Designing a minibinder against a Chloroflexota aspartic protease

The target is a clan AA aspartic protease from a Chloroflexota bacterium, or possibly one domain of it. The site is formed mainly by strands, with adjoining loops and a little helix, and it mixes nonpolar side chains with charged ones.

Target sequence: MIRGRVNQRLEPVVSVSILDDYDTEHSFEFILDTGFSGHLTLPSDVINRLGLRYSGQRAVATADGFAHNVDVFTARVLLHESWRPVFVIRLDSFPLLGMRSLLGCRLSMNVHAGGRVVVEEMF

The binder has 64 residues, arranged as an N-terminal loop followed by two helices.

Starting binder sequence: NNLKFSPTPEQLEELMKEMSRFFDKQLDEAIKNGDEKKAKRLKRIYRLHQDDLWEDYEKELEKQ

Predicted structure:
């Protein structure tokens, strides 16, 4: 189970643990973004600090229809008591948690500042 | 803003291999500990996420 809160901007924020290249656990806040079809985004400084493994480039399409080449990494994340490898897109903005990380989960939230956010497996 | 991300077949294949290794390691640990509920849960999680990556793999091969 992943838990979080809706912030003052009405964004659902949750904490997710990620392993660095020495297998040390670090926790980061993510905005749950149902408009993002991947696993995670992270900014360059976090990717470098964690020593994440580079996996090449790929085009990412935005809502305006334009594609942008982005660097792709892999990371190991703790989701629902199990560690899983995921793709991480380098994006120099607040970290995003995408729909692929929510696969098989029920997302529940009270949409107001300070509202509860809960992500739970459906099995 | 919607962000649409489609990994390459090579990226997907690499992630599926890594996922299999992490699944096997965690499943073995659950079995050693006698944790039958966790073992069943891990099998369901693996199947769900691996099937998702496999579907993307097939779709990306069709584009090439």
């Amino acid at each position: 189970m992943i838990r979080g809160r809706v912030n003052q901007r009405l964004e659902p924020v949750v904490s997710v643990s990620i392993l660095d290249d020495y297998d040390t656990e670090h926790s980061f806040e993510f905005i749950l973004d149902t408009g993002f079809s991947g696993h995670l985004t992270l900014p360059s400084d976090v990717i470098n600090r964690l020593g994440l493994r580079y996996s090449g480039q790929r085009a990412v399409a935005t809502a305006d229809g334009f594609a942008h080449n982005v660097d792709v990494f892999t990371a190991r994340v703790l989701l629902h008591e199990s560690w899983r490898p995921v793709f991480v897109i380098r994006l120099d903005s607040f970290p995003l948690l995408g729909m692929r990380s929510l696969l098989g989960c029920r997302l529940s939230m009270n949409v107001h500042a300070g509202g509860r956010v809960v992500v739970e497996e459906m099995f | 803003n919607n962000l649409k991300f489609s990994p390459t077949p090579e990226q997907l294949e690499e992630l599926m291999k890594e996922m299999s290794r992490f699944f096997d390691k965690q499943l073995d640990e659950a079995i050693k500990n006698g944790d039958e509920k966790k073992a069943k849960r891990l099998k369901r999680i693996y199947r769900l996420h691996q099937d998702d990556l496999w579907e993307d793999y097939e779709k990306e091969l069709e584009k090439q």

All structures and outcomes here are computed, so statements about binding describe predicted interface quality and rest on no experiment. Each mutant is made from the best design so far, called the baseline, and compared with it. Mutations are always in the binder.

1. What happens on changing Asn1 to Asp at the tip of the loop and His49 to Lys in helix 2? The pair is predicted to weaken binding and is dropped. Position 1 only grazes the target in either form. His49 hydrogen-bonds to target Arg84 and rests against it and Leu103, whereas lysine bonds to the Leu103 backbone and brings a positive charge near Arg84. Repulsion is a plausible cause, though neither mutation is tested alone.

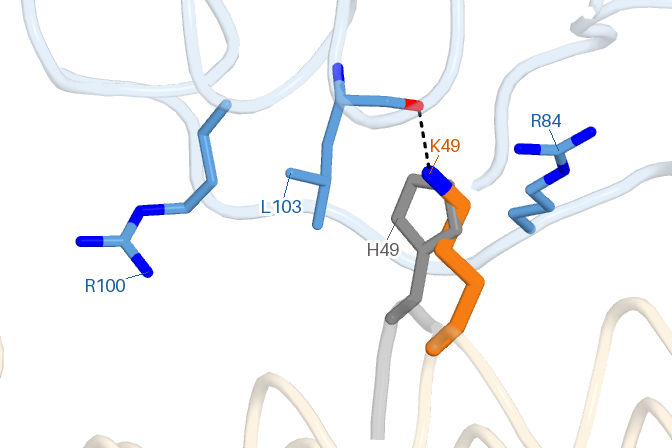
Binder His49 to Lys beside target Arg84, Arg100 and Leu103, with the old side chain gray, the new one orange and target residues blue. Only one of the repeated predictions is pictured each time, with dashes for its possible hydrogen bonds; some don't hold up in repeat predictions, and the text doesn't count them.

2. How does the design fare with Phe5 to Leu in the loop and Gln11 to Leu in helix 1? This mutant is predicted to diminish binding greatly, so the baseline stands. Phe5 nestles among target Arg58, Val60, Val72, Phe87 and Ile89, while Gln11 hydrogen-bonds to the backbone of target Ser55. The mutant cannot be placed reliably, but leucine might underfill the first site, and its side chain cannot hydrogen-bond at the second.

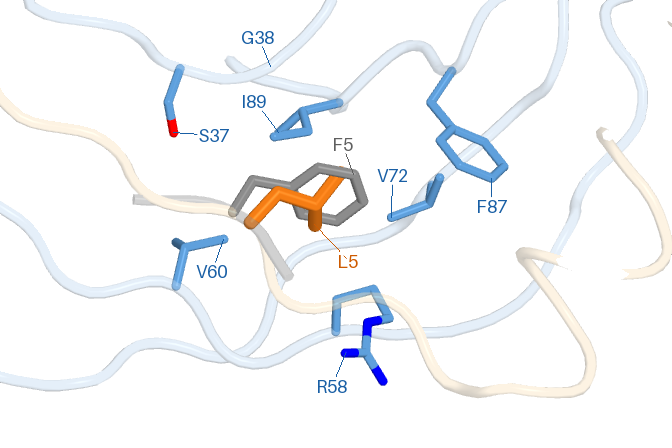
Binder Phe5 to Leu among target Arg58, Val60, Val72, Phe87 and Ile89.

3. What follows from Leu12 to Tyr in helix 1 and Arg41 to Lys in helix 2? Together they are predicted to weaken binding sharply and are discarded. Either residue at position 12 touches target Phe87. Lys41 forms salt bridges with target Glu81 and Glu121 but lacks arginine's packing and hydrogen bond at target His80. That loss or the bulk of tyrosine could be responsible.

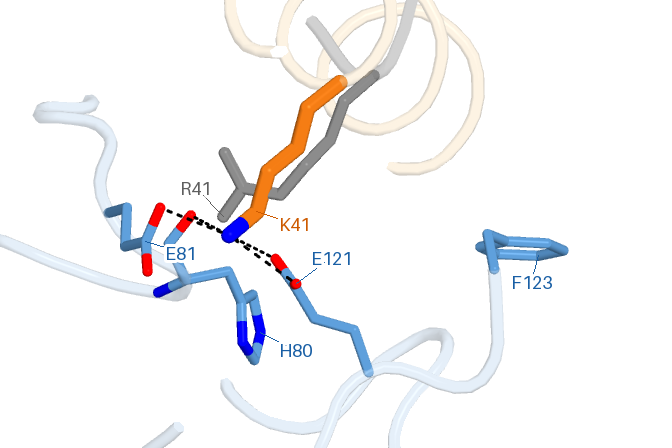
Binder Arg41 to Lys near target His80, Glu81, Glu121 and Phe123.

4. What is the effect of Pro7 to Phe in the loop with His49 to Ile in helix 2? Predicted binding falls steeply, and neither is kept. Phe7 retains proline's contact with target Phe87 and adds Val72, while binder Phe5 loses both, along with its backbone hydrogen bond to target Ser37. Ile49 touches target Arg84 without histidine's hydrogen bond. The new ring may displace Phe5, although the two effects are not separated.

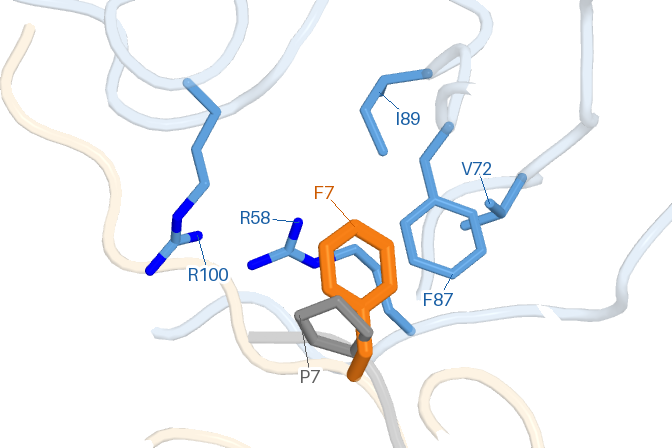
Binder Pro7 to Phe with target Arg58, Val72, Phe87, Ile89 and Arg100.

5. How do Thr8 to Ser in the loop and Lys38 to Arg in helix 2 compare with the baseline? They are predicted to strengthen binding, and both enter the baseline. Serine lies against target Arg58 just as threonine does. Lys38 hardly reaches target Glu81, but arginine hydrogen-bonds to its backbone. This bond may outweigh the loss of a salt bridge between binder Glu14 and target Arg53, though serine could also contribute.

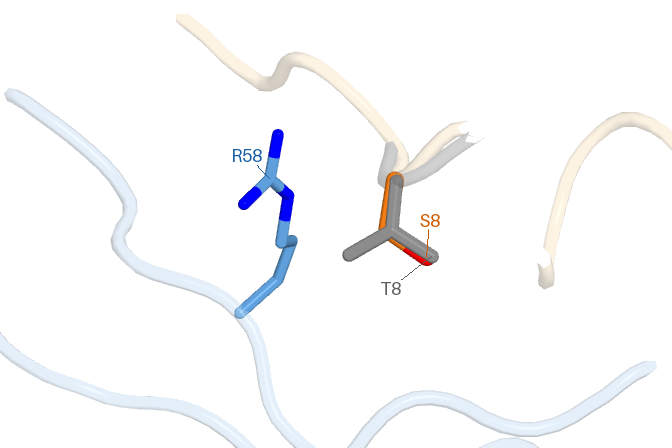
Binder Thr8 to Ser next to target Arg58.

6. What does Gln11 to Asn do in helix 1? It is predicted to diminish binding markedly and is rejected. Asparagine carries the same amide on a side chain one carbon shorter, and it keeps both the hydrogen bond to the target's Ser55 backbone and the contact with Phe87. Binder Glu14 even regains its salt bridge to target Arg53. The contacts do not explain this result.

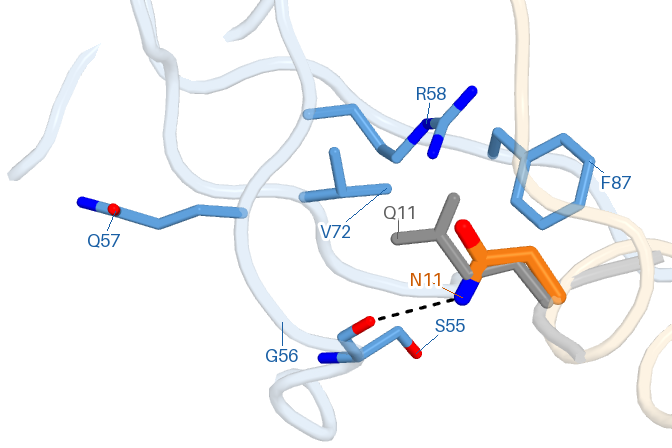
Binder Gln11 to Asn near target Ser55, Arg58 and Phe87.

7. What comes of Phe5 to Gln in the loop and Leu15 to Pro in helix 1? The combination is predicted to weaken binding severely, leaving the baseline as it is. Phe5 fills a largely nonpolar pocket, and Leu15 covers target Thr74, Pro85, Val86 and Phe87. No dependable arrangement emerges for the mutant. A polar amide probably suits the pocket poorly and proline tends to break helices, so either could be at fault.

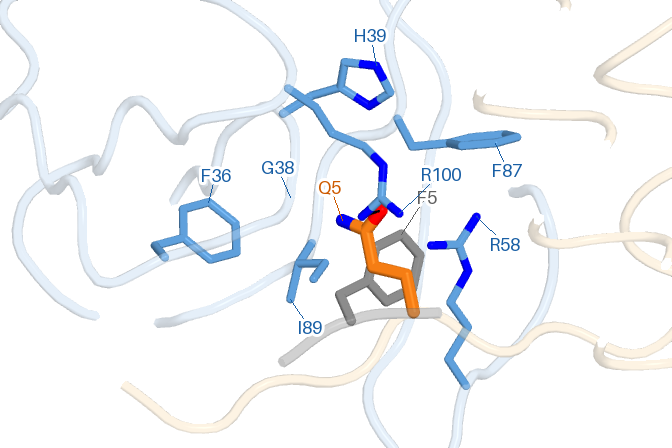
Binder Phe5 to Gln with target Phe36, Arg58, Phe87 and Ile89.

8. How does Leu48 to Pro in helix 2 turn out? It is predicted to diminish binding and is not retained. Leucine leans on target Leu103, whereas proline meets target Phe123 instead, and binder Phe22 loses touch with target Pro85. Proline lacks the backbone amide hydrogen that a helix relies on, so it may disturb how both helices sit.

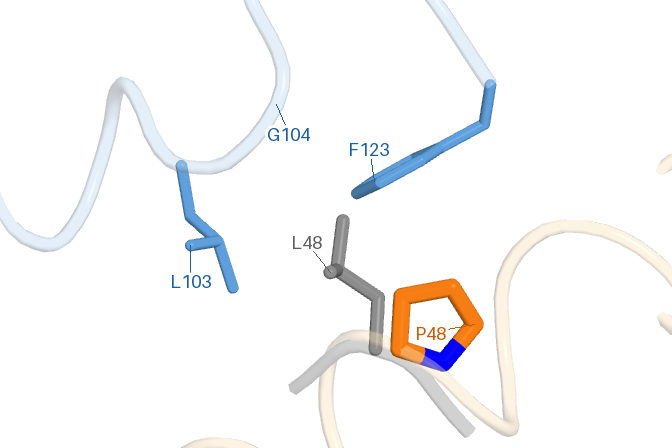
Binder Leu48 to Pro beside target Leu103, Gly104 and Phe123.

9. What about Leu15 to Tyr in helix 1? Binding is predicted to weaken greatly, and leucine stays. Tyrosine still touches target Pro85 and Phe87 and gains hydrogen bonds to His39 and the Pro85 backbone, but it gives up leucine's contacts with target Thr74 and Val86. A compact aliphatic side chain seems to fit this strand surface in a way that extra hydrogen bonds cannot replace.

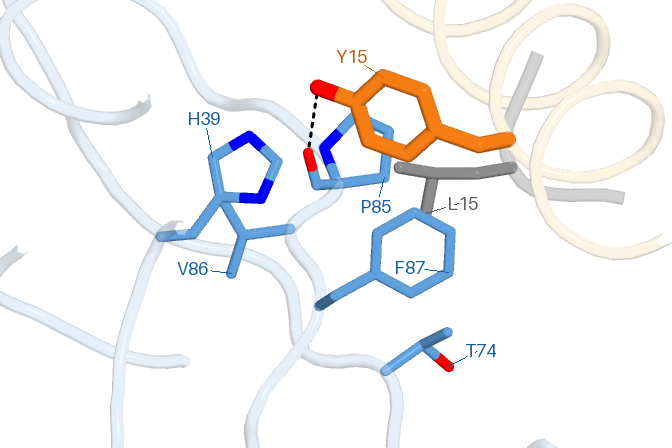
Binder Leu15 to Tyr over target His39, Thr74, Pro85, Val86 and Phe87.

10. What results from Leu15 to Ile in helix 1 and Asp52 to Tyr in helix 2? Predicted binding is about the same, so the baseline holds. Isoleucine loses target Thr74 but keeps Pro85, Val86 and Phe87. Tyr52 stays against target Leu103 without aspartate's salt bridge to target Arg100, which now meets binder Pro7. Both mutations may be tolerated, or their effects may cancel.

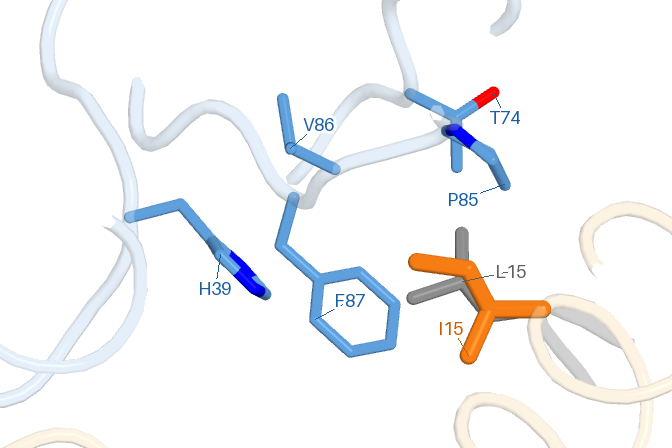
Binder Leu15 to Ile over target His39, Thr74, Pro85, Val86 and Phe87.

11. How does the design respond to Ser8 to Trp, just before helix 1? This mutation is predicted to diminish binding substantially and is set aside. Tryptophan keeps serine's contact with target Arg58 and adds a hydrogen bond to the backbone of target Gln57. These contacts offer no explanation, although such a large ring may be awkward where the loop enters the helix.

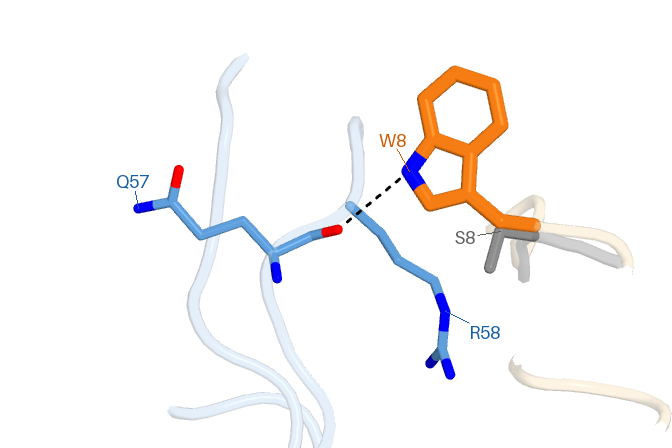
Binder Ser8 to Trp next to target Gln57 and Arg58.

12. What happens with Asp52 to Lys in helix 2? The charge reversal is predicted to boost binding and joins the baseline. Lysine keeps the contact with target Leu103 and gives up the salt bridge to target Arg100. Binder Pro7 now touches Arg100, but it also does so in mutant 10, so that is unlikely to be enough. A new backbone hydrogen bond between binder Asn2 and target Gly35 suggests an indirect benefit through the seating of the loop.

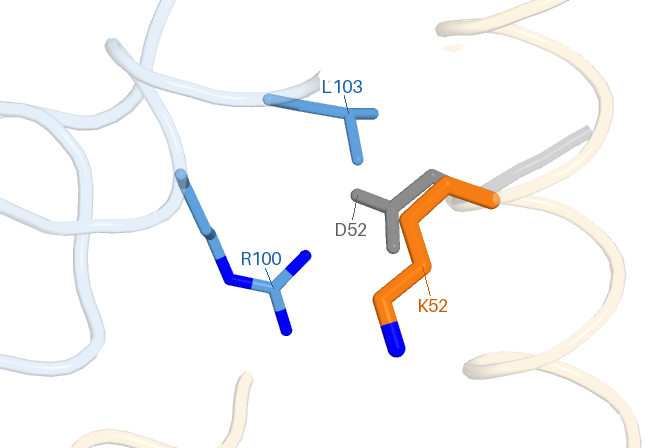
Binder Asp52 to Lys beside target Arg100 and Leu103.

13. What is the outcome of Pro7 to Met in the loop? It is predicted to weaken binding sharply, so proline remains. Methionine touches the same target residues, Phe87 and Arg100, but binder Asn2 loses its backbone hydrogen bonds to target Gly35 and Ala63. As mutant 4 also suggests, proline's rigid ring may hold the preceding residues in place.

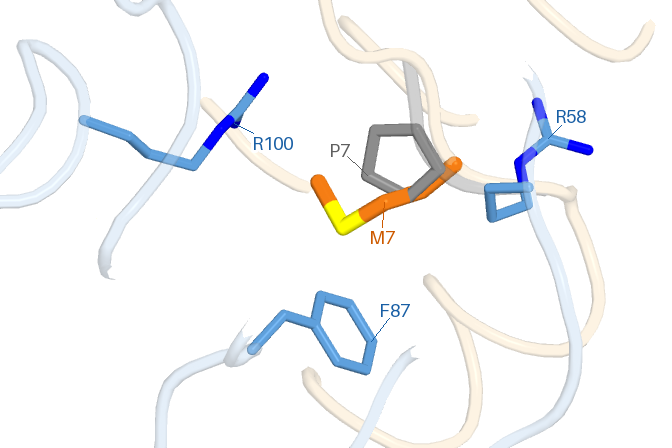
Binder Pro7 to Met near target Arg58, Phe87 and Arg100.

14. How do Leu12 to Met and Gln26 to Tyr, both in helix 1, fare? They are predicted to diminish binding and are left behind. Leu12 rests on target Phe87, which methionine only brushes. Tyr26 preserves the hydrogen bond to the target's Trp83 backbone but shifts its packing from Trp83 to Ser82. Binder Asn2 also loses its bond to target Gly35. Any of these changes could matter.

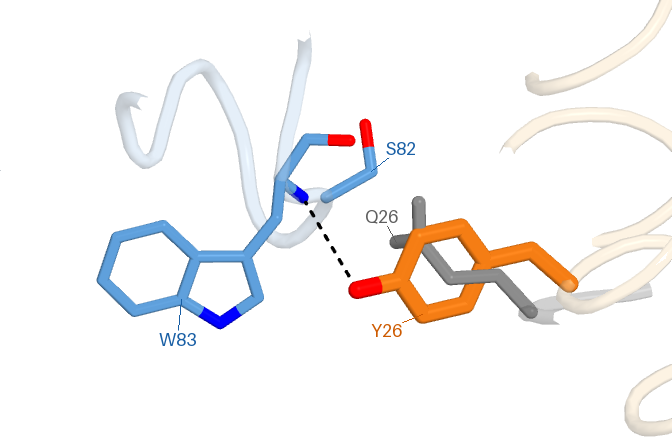
Binder Gln26 to Tyr beside target Ser82 and Trp83.

15. What do Glu18 to Met and Phe22 to Met do on neighboring turns of helix 1? The pair is predicted to strengthen binding and is carried forward. Met18 keeps the contact with target Pro85 and adds Thr74, while Met22 keeps target Arg76 and Pro85 and adds Trp83 and Arg84. Flexible nonpolar side chains probably follow this strand surface more closely, although the share of each mutation is unknown.

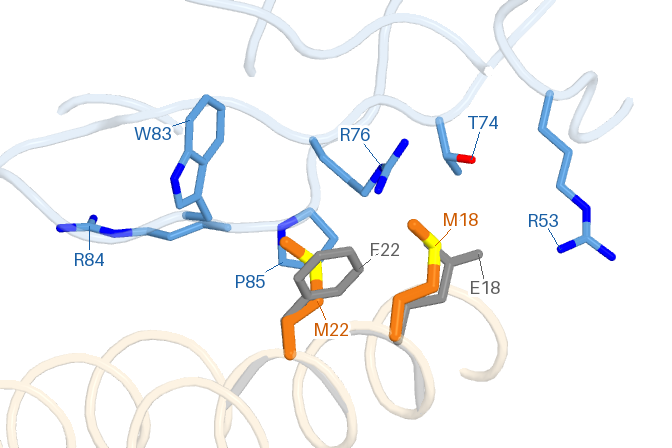
Binder Glu18 to Met and Phe22 to Met with target Thr74, Arg76, Trp83, Arg84 and Pro85.

16. What follows from His49 to Met in helix 2? Predicted binding is essentially unchanged, and histidine stays. Methionine lies against target Arg84, replacing histidine's hydrogen bond to that residue and its contact with target Leu103. The bond therefore looks dispensable, which points toward charge as the problem in mutant 1 and Phe7 in mutant 4, without proving either.

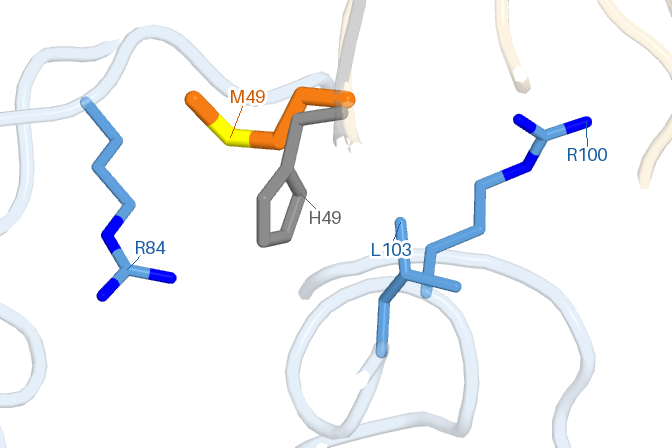
Binder His49 to Met beside target Arg84, Arg100 and Leu103.

17. How does Met19 to Ser in helix 1 compare? It is predicted to leave binding much as it is, and it is not adopted. Even the small serine reaches target Pro85, as methionine does, and binder His49 gains a contact with target Arg84. A long side chain appears to add little here.

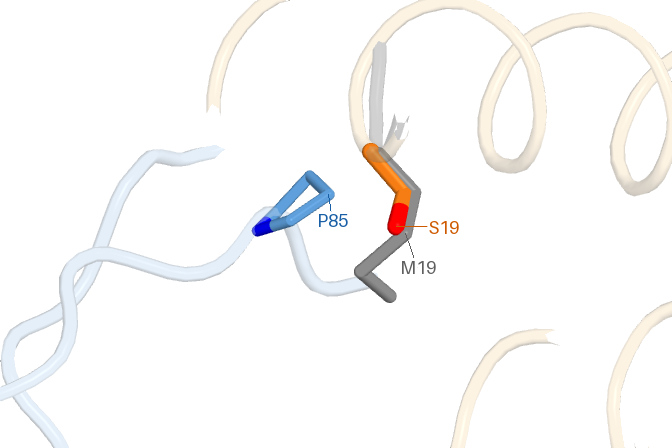
Binder Met19 to Ser next to target Pro85.

18. What comes of Lys4 to Gly in the loop and Ile45 to Arg in helix 2? Predicted binding holds level, so the baseline stands. Position 4 bonds to target Ala61 through its backbone, which glycine can also do. Ile45 touches target Arg84 and Glu121, whereas Arg45 takes over binder Arg41's hydrogen bond to target His80 and salt bridge to Glu121, while approaching the like charge of Arg84. Passing these bonds between residues may bring no net gain.

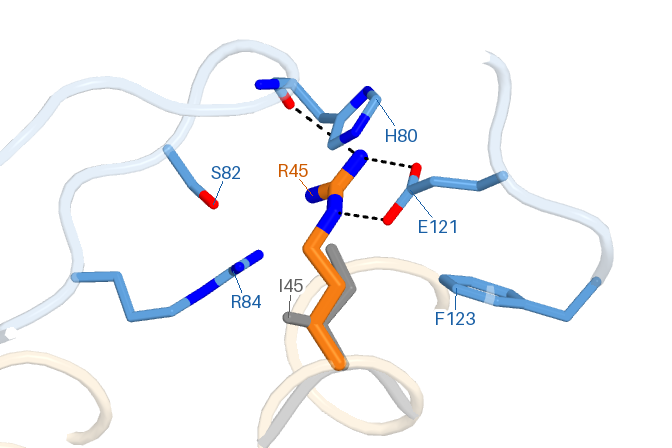
Binder Ile45 to Arg among target His80, Arg84, Glu121 and Phe123.

19. What does Leu15 to Ile in helix 1 do by itself? It is predicted to make little difference to binding, and leucine is kept. Isoleucine again loses target Thr74 while holding Pro85, Val86 and Phe87. Compared with tyrosine in mutant 9, this suggests that size and aliphatic character matter more than reaching Thr74.

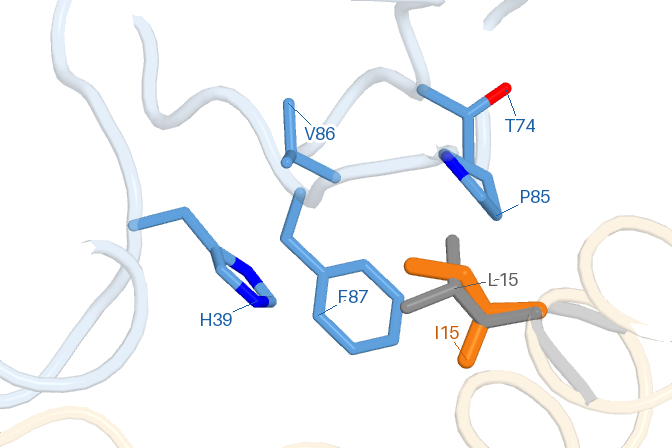
Binder Leu15 to Ile with target His39, Thr74, Pro85, Val86 and Phe87.

The best design is mutant 15, which is predicted to bind far more strongly than the starting design and has a confidently modelled interface. It carries Thr8 to Ser, Glu18 to Met, Phe22 to Met, Lys38 to Arg and Asp52 to Lys.

Final binder sequence: NNLKFSPSPEQLEELMKMMSRMFDKQLDEAIKNGDEKRAKRLKRIYRLHQDKLWEDYEKELEKQ

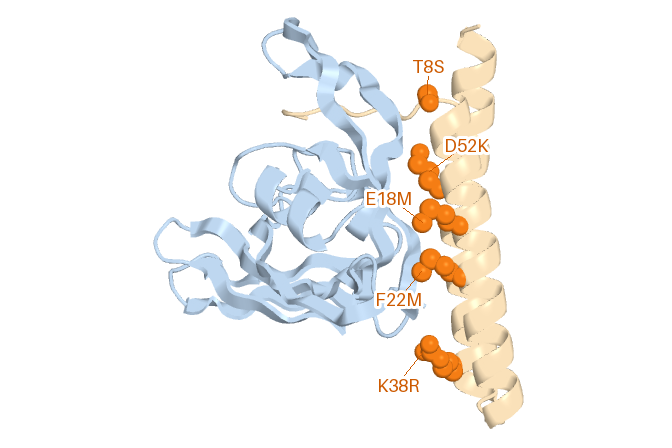
The whole final complex, with the target pale blue, the binder pale orange and side chains that differ from the start as orange spheres.

Against this target, the predictions favor a binder loop whose backbone pairs with target Gly35, Ser37, Ala61 and Ala63. That loop does best with Phe5 in the nonpolar pocket, a rigid Pro7 and a small residue at position 8. In helix 1, they favor Gln11, Leu12, leucine or isoleucine at 15, and methionines together at 18 and 22, covering the strands around target Pro85 and Phe87. In helix 2, they favor Arg38 and Arg41 facing target His80, Glu81 and Glu121, with binder Leu48 and Lys52 against target Leu103. Binder position 19 tolerates serine, and 49 tolerates methionine.

The predictions argue against bulky rings at binder positions 8 and 15, shortening Gln11, replacing Pro7 and putting proline within a helix. On the evidence of paired mutations only, they also discourage replacing Phe5 or placing lysine at 49, beside target Arg84. Overall, they appear to reward a well-seated loop and closely fitting side chains more consistently than added hydrogen bonds or salt bridges.